Substitutions in a nanobody against the glutamine amidotransferase YafJ

The target was the glutamine amidotransferase YafJ from Acidipropionibacterium. Its site combined a helix bearing charged and aliphatic side chains with several neighbouring loops. The binder was a 113-residue nanobody, numbered sequentially rather than by an antibody scheme. All structures and binding effects were computed, not measured.

Target sequence: MCRLFGFMTDRPRAVAAAAGEDLRTFHDLGRIHRDGWGIAAWQGDEPTVVRDPGPVMQSTRFWPMVDALVTDQAMFHLRLASEGLAVTTENCHPFRAGNVCFAHNGQFDKSPAIVAEASATSSYRPRGTTDSELYFALILGHHERGADWPEAIMAAARTIIDLVPQGRVWALDCLLGTPEALYAFSLAFPEQVPDKPEGYFDLHFLSTEDEGGRSLRISSQGPESPEWTLLTQRTVLRIERSTLTLSTTPWQRPRRARSRLEFASQRSYP

Starting nanobody: QVQLQESGGGLVQAGGSLRLSCAASGNAYRFYDMGWYRQAPGKEREFVAAIEGSRNTDYADSVKGRFTISRDNAKNTVYLQMNSLKPEDTAVYYCASIGRRYWGQGTQVTVSS

Co-folded model of the target and the binder:
């Protein structure tokens, strides 16, 4: 399984300064999660994306790049490849479509039904072979049809649950970055993965403020610092860029899901 | 609120074996990759082995093939099985979270020849 880290700051900062010691903790997870690493970091609307299939602990590139990048929004991924999956750049996260980037922690079987659904409903064509890239394709497909990002994430997750046999979906935790916001989603089925400790698939976030400004960090690493907040399962967290305004969208199937969309013109409410 | 307690150290002859245990209380075990580090007299603390929650591992080159790290998530315990011990393995052994925020107090391992 993989590791996720992300941050947003109220103004552009060097990546190492924005993430502090939490980035060093995340980097050290690369002792085990050694099958690739990647970063997406936004300058204005456009992300710089770097992916490397090599182990991050042996990289001579990682720290110099992190020290030189200046951004207000970034996401990071450390890969631990499942047996039989190729260790290649194409299978590293984050995945990119235009100015949108995506990283996943979890696993599900690529059933023929889910492959067909992604192909039929998304214009995005995977370049690699991972289940994670297929998840991204499904999200993009729902967004292309008019769903906002929280709705697209949740709809893709439901499609995977419906079309992948029970017991073959472990976790659908993800980060999705756009020019406007960073999104985090936590959904795990820990009863299907008995060898993992409690909370293995949890996501946490931390708001901080120092002399350099305000920041928010997201991590799949369990809290070594006690101030982190557990992201509620089946909930999309949205972090608005620049303002760091937080909002949440719970997983829900109202009796009439279109009724919430129909009522959007009346007033905005969660 | 996290406590790490090592046990199982002692004196052993070269070629012998020891098994170290690290019991964790609180939340550290369930949220962190765990590791073993060691510090010989006059030397810096060095990495020995790491294990993540799903049993994937890493080892320092100097111990590969001789040491085995394992974990029991139900008991919140990490183990280090040390076989074919050498005098240069003599050190204080520390259990730690992989981010190195939480450390045990250490257990002495002495390998005589």

The first mutant changed glycine 99 to leucine and arginine 100 to lysine in CDR3, and binding was predicted to be far weaker than at the start. Gly99 had grazed target Thr25, and Arg100 had formed a salt bridge with target Asp28. The mutant could not be placed reliably. Lysine preserved the charge, so leucine's bulk was a plausible but untested cause. Both substitutions were dropped.

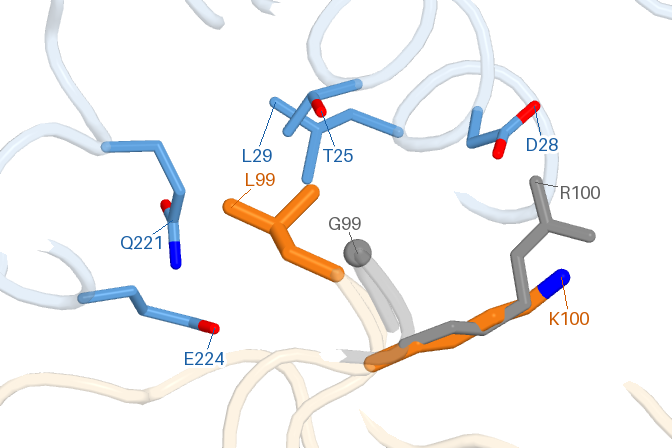
Glycine 99 to leucine and arginine 100 to lysine near target Thr25 and Asp28, with old side chains gray, new ones orange and target residues blue. These views use one predicted model apiece and draw its polar contacts as dashes; only those that persist from model to model count as bonds in the text.

When tyrosine 102 was changed to glycine in CDR3, the nanobody was expected to bind worse. The tyrosine had rested against target Glu224 and hydrogen-bonded to its backbone. Without it the binding position was uncertain, suggesting that it helped seat this version of the nanobody. Tyrosine stayed.

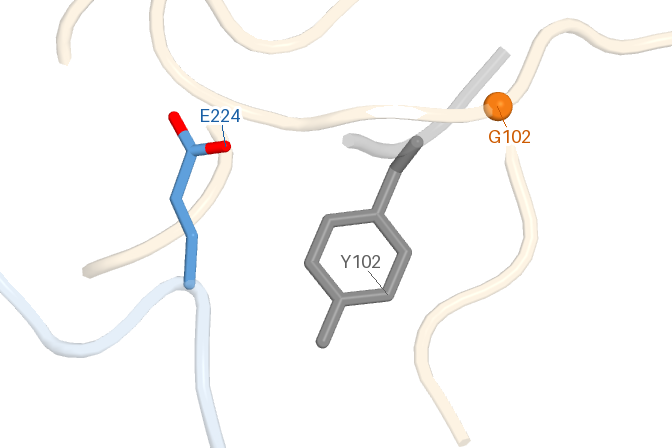
Tyrosine 102 to glycine beside target Glu224, with the mutant overlaid on the earlier pose.

For aspartate 33 to alanine in CDR1, predicted affinity improved. Asp33 had paired with target Arg3 and touched target Leu29, whereas alanine only brushed target Leu29 and Gln221. Binder Glu52 gained a hydrogen bond to target His33. Burying a carboxylate beside a leucine may have cost more than the salt bridge repaid. This became the best design so far.

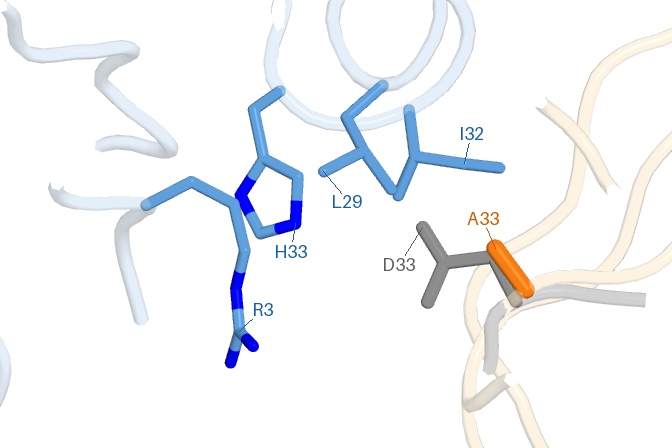
Aspartate 33 to alanine among target Arg3, Leu29, Ile32 and His33.

Isoleucine 51 to tyrosine in CDR2, with isoleucine 98 to leucine in CDR3, amounted to a predicted downgrade. Position 51 remained marginal to target Ile32. Ile98 had lain against target Asp28 and Leu29, but leucine reached only Leu29, and binder Glu52 lost a salt bridge to target Arg3. Isoleucine's branching may have fitted the helix better, though neither substitution was tested alone. Neither was kept.

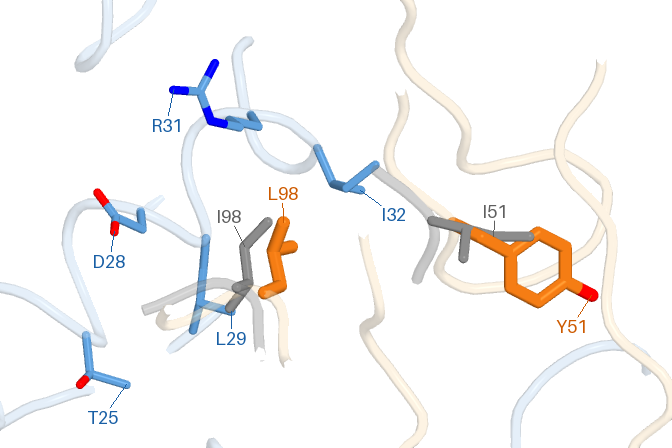
Isoleucine 98 to leucine and isoleucine 51 to tyrosine, with target Asp28, Leu29 and Ile32.

With alanine 28 to asparagine and tyrosine 32 to leucine in CDR1, the modelled grip was tighter. Position 28 made no lasting contact either way. Tyr32 had spread across target Pro197, Gly199, Tyr200, Gln221 and Gly222, hydrogen-bonding to the Gly199 backbone. Leucine made a smaller, greasier contact with target Arg3, Tyr200 and Gln221. These contacts did not explain the gain, but both substitutions were carried forward.

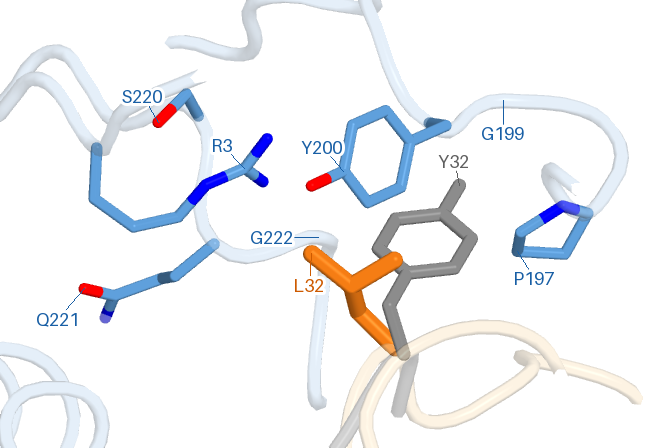
Tyrosine 32 to leucine among target Arg3, Gly199, Tyr200 and Gln221.

Glycine 53 to leucine in CDR2 gave about the same predicted affinity as the best design so far. Glycine had skimmed target Pro197, while leucine settled against target Gly199 and Tyr200. However, binder Glu52 lost its bonds to target Arg3 and Tyr200, so new packing may have been offset by lost polar contacts. Glycine remained.

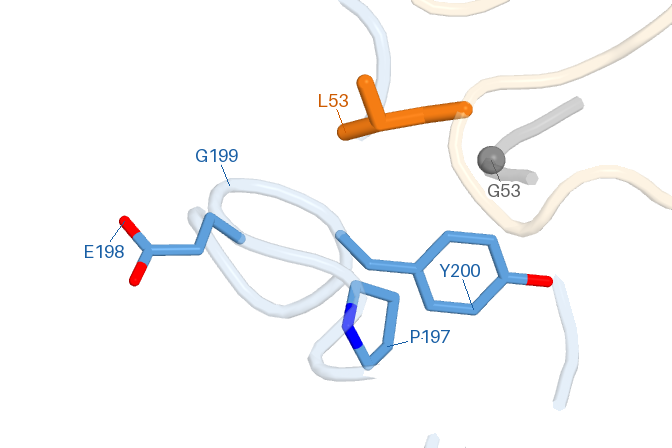
Glycine 53 to leucine beside target Pro197, Gly199 and Tyr200.

For serine 54 to glycine, also in CDR2, the computed verdict was improved binding. Serine had hydrogen-bonded to the backbone of target Asp195, and glycine only grazed target Asp195 and Pro197. Meanwhile, binder Tyr29 gained contact with target Gly222, and binder Phe31 with target Pro197. Shedding the hydroxyl may have let the loops resettle. The substitution was kept.

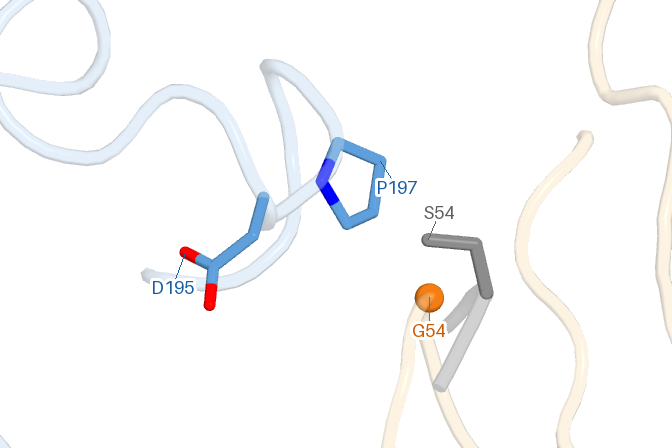
Serine 54 to glycine near target Asp195 and Pro197.

Once serine 97 was changed to tyrosine at the base of CDR3, the nanobody was expected to bind far worse. Both residues had only slight contact with target Glu224, but binder Leu32 lost its contact there and binder Arg100 lost its salt bridge to target Asp28. The large ring perhaps displaced neighbouring loops while adding little itself. Serine was retained.

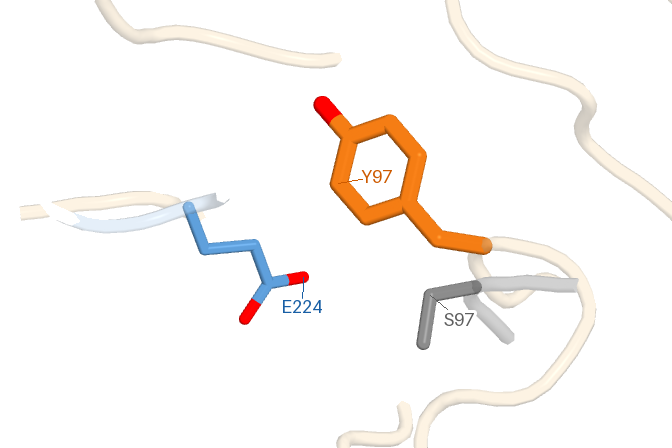
Serine 97 to tyrosine near target Glu224.

For glutamate 52 to aspartate with aspartate 58 to glycine, both in CDR2, predicted affinity rose. The shorter acid still lay against target Ile32 and hydrogen-bonded to target Tyr200, and now also bonded to target His33. Gly58 gave up a salt bridge with target Arg34 and most of the contact with target Arg31. Binder Asn56 gained a hydrogen bond to target Tyr200. The richer polar network may have helped, but the credit belonged to the pair, which entered the best design so far.

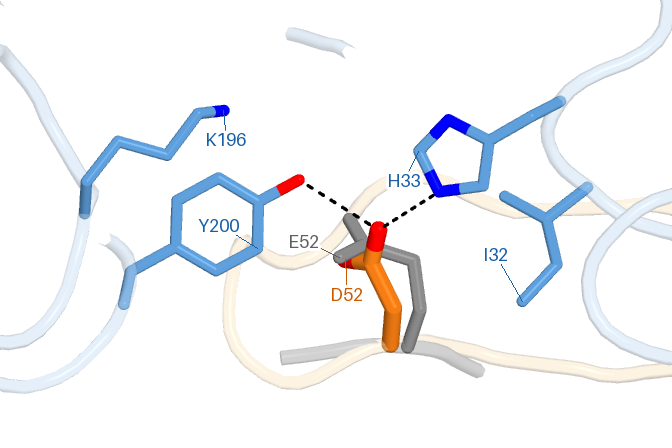
Glutamate 52 to aspartate among target Ile32, His33 and Tyr200.

Phenylalanine 31 to arginine in CDR1, with tyrosine 59 to glutamine in CDR2, proved roughly neutral for predicted binding. Phe31 had covered target Pro197 and Gly199. Arginine kept the proline contact and hydrogen-bonded to the backbone of target Glu198, apparently an even trade. Position 59 stayed clear of the target. Neither substitution was adopted.

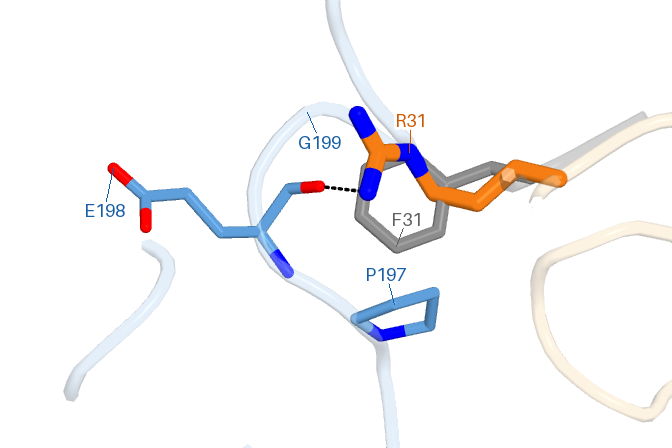
Phenylalanine 31 to arginine beside target Pro197, Glu198 and Gly199.

With arginine 55 to alanine in CDR2 and tyrosine 102 to arginine in CDR3, the modelled grip was looser. Position 55 lost a faint contact with target Asp195. Arg102 replaced tyrosine's packing and backbone hydrogen bond at target Glu224 with salt bridges to target Glu21 and Glu224, while binder Arg100 switched from target Asp28 to Glu21. Salt bridges compete with water, which may explain why they did not compensate. The pair was discarded.

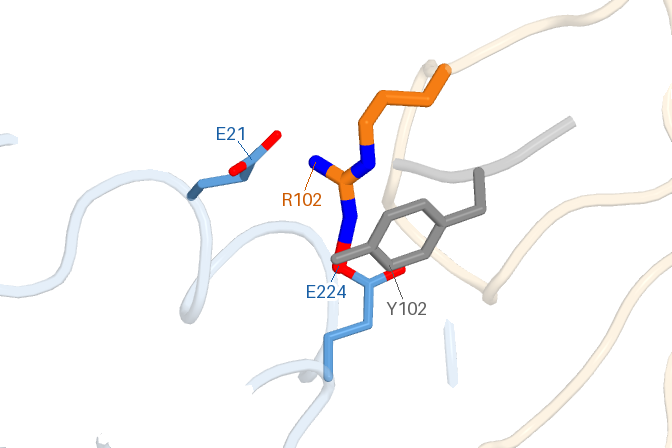
Tyrosine 102 to arginine with target Glu21 and Glu224.

Glycine 54 to alanine in CDR2, with arginine 100 to tyrosine in CDR3, left predicted affinity about level. Alanine exchanged a backbone hydrogen bond to target Lys196 for contact with target Met1, Pro197 and Tyr200. Tyr100 turned the salt bridge with target Asp28 into a hydrogen bond, and no longer held a positive charge near target Arg24 and Arg31. Gains and losses seemingly balanced, and neither substitution was kept.

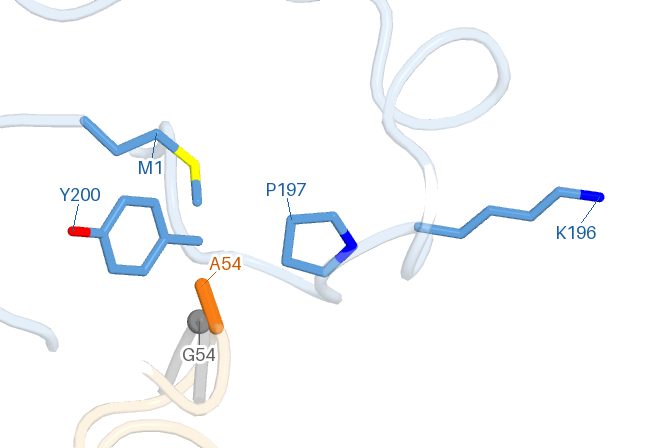
Glycine 54 to alanine among target Met1, Lys196, Pro197 and Tyr200.

For glycine 99 to arginine in CDR3, the computed verdict was weakened binding. Glycine had just brushed target Arg24, Thr25 and Glu224. Arginine formed a salt bridge with target Asp22, pressed against target Thr25 and Glu224, and bonded to the latter through its backbone. These contacts did not explain the loss. Together with the earlier leucine mutant, the result suggested a need for glycine's small size or flexibility, and glycine stayed.

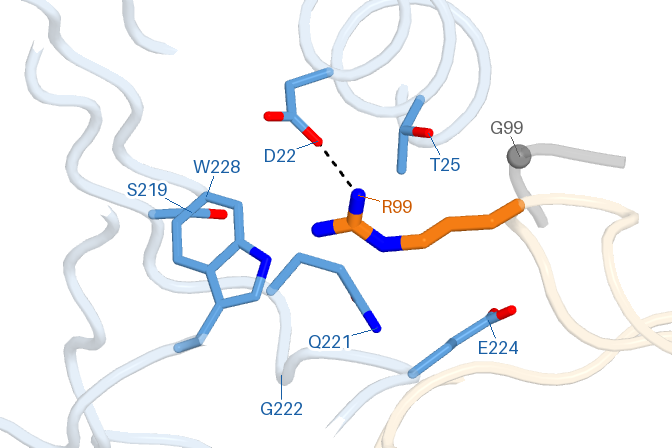
Glycine 99 to arginine among target Asp22, Thr25 and Glu224.

When arginine 101 was changed to tyrosine and tyrosine 102 to asparagine in CDR3, the nanobody was expected to bind about equally well. Position 101 went from grazing target Glu21 and Glu224 to hydrogen-bonding with target Asp28, which binder Arg100 released. Asn102 left target Glu224, but Arg100 moved against it. The loop had apparently redistributed its contacts, making Tyr102 replaceable in this setting. The pair was not adopted.

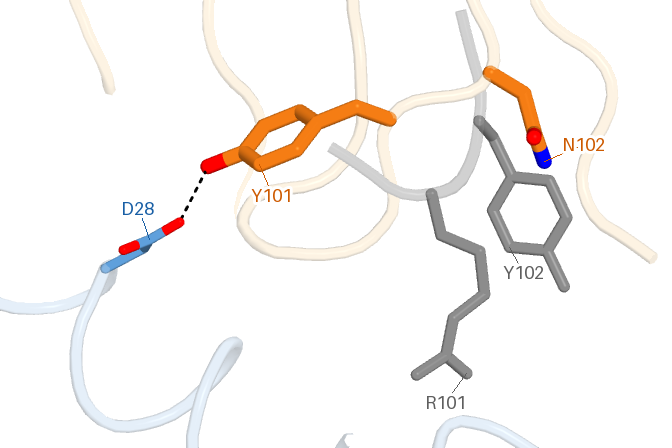
Arginine 101 to tyrosine and tyrosine 102 to asparagine with target Asp28, the old binder overlaid on the new pose.

For tyrosine 29 to tryptophan in CDR1 with aspartate 52 to isoleucine in CDR2, predicted affinity declined. Tyr29 had hydrogen-bonded to target Asp202 and the Gly199 backbone while nestling against target His204, Gly222 and Pro223. Tryptophan held none of these contacts. Ile52 touched target Arg3, Ile32 and Tyr200, but its side chain could not hydrogen-bond to target His33 or Tyr200. Either loss could have been responsible, and both substitutions were dropped.

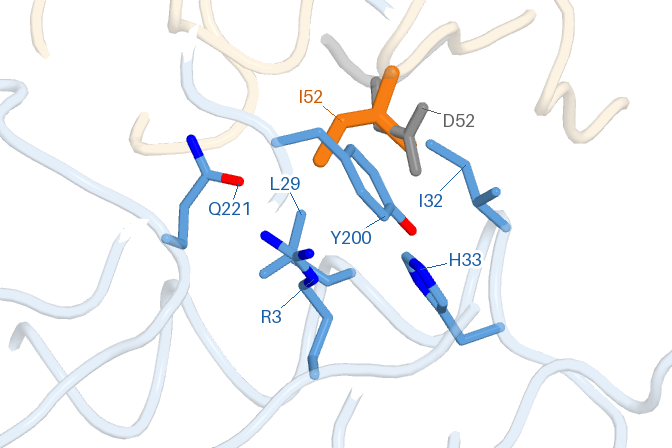
Aspartate 52 to isoleucine among target Arg3, Ile32, His33 and Tyr200.

The best design overall carried Asn28, Leu32, Ala33, Asp52, Gly54 and Gly58. Its interface was modelled with confidence, and it was predicted to bind far better than the starting nanobody.

Final nanobody: QVQLQESGGGLVQAGGSLRLSCAASGNNYRFLAMGWYRQAPGKEREFVAAIDGGRNTGYADSVKGRFTISRDNAKNTVYLQMNSLKPEDTAVYYCASIGRRYWGQGTQVTVSS

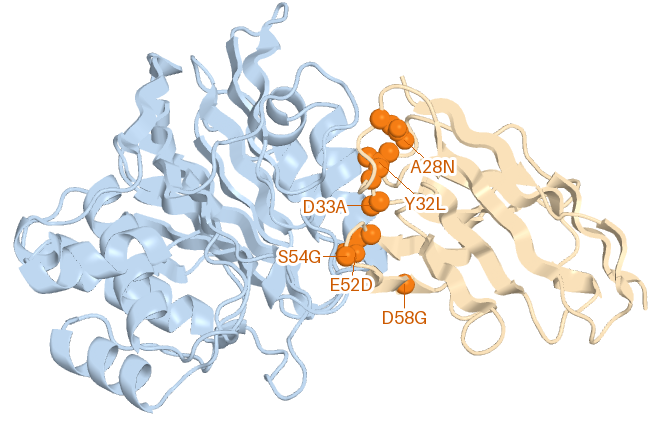
The final complex, with the target pale blue, the binder pale orange and side chains that differ from the start as orange spheres.

Against the target's loops, the predictions favored a hydrogen-bonding aromatic at binder position 29, a short acid at 52 and a polar partner for target Tyr200 at 56. Phenylalanine or arginine served at 31, and tyrosine at 102 unless a neighbour compensated. Along the target's helix, binder Phe47, Ala50 and Ile98 supplied packing, while arginine or tyrosine at 100 engaged target Asp28. The predictions also favored small residues at binder positions 33, 54, 97 and 99, with leucine at 32 and glycine at 58 supported only as halves of pairs. They argued against bulk at 97 or 99, and against adding charge simply to make salt bridges.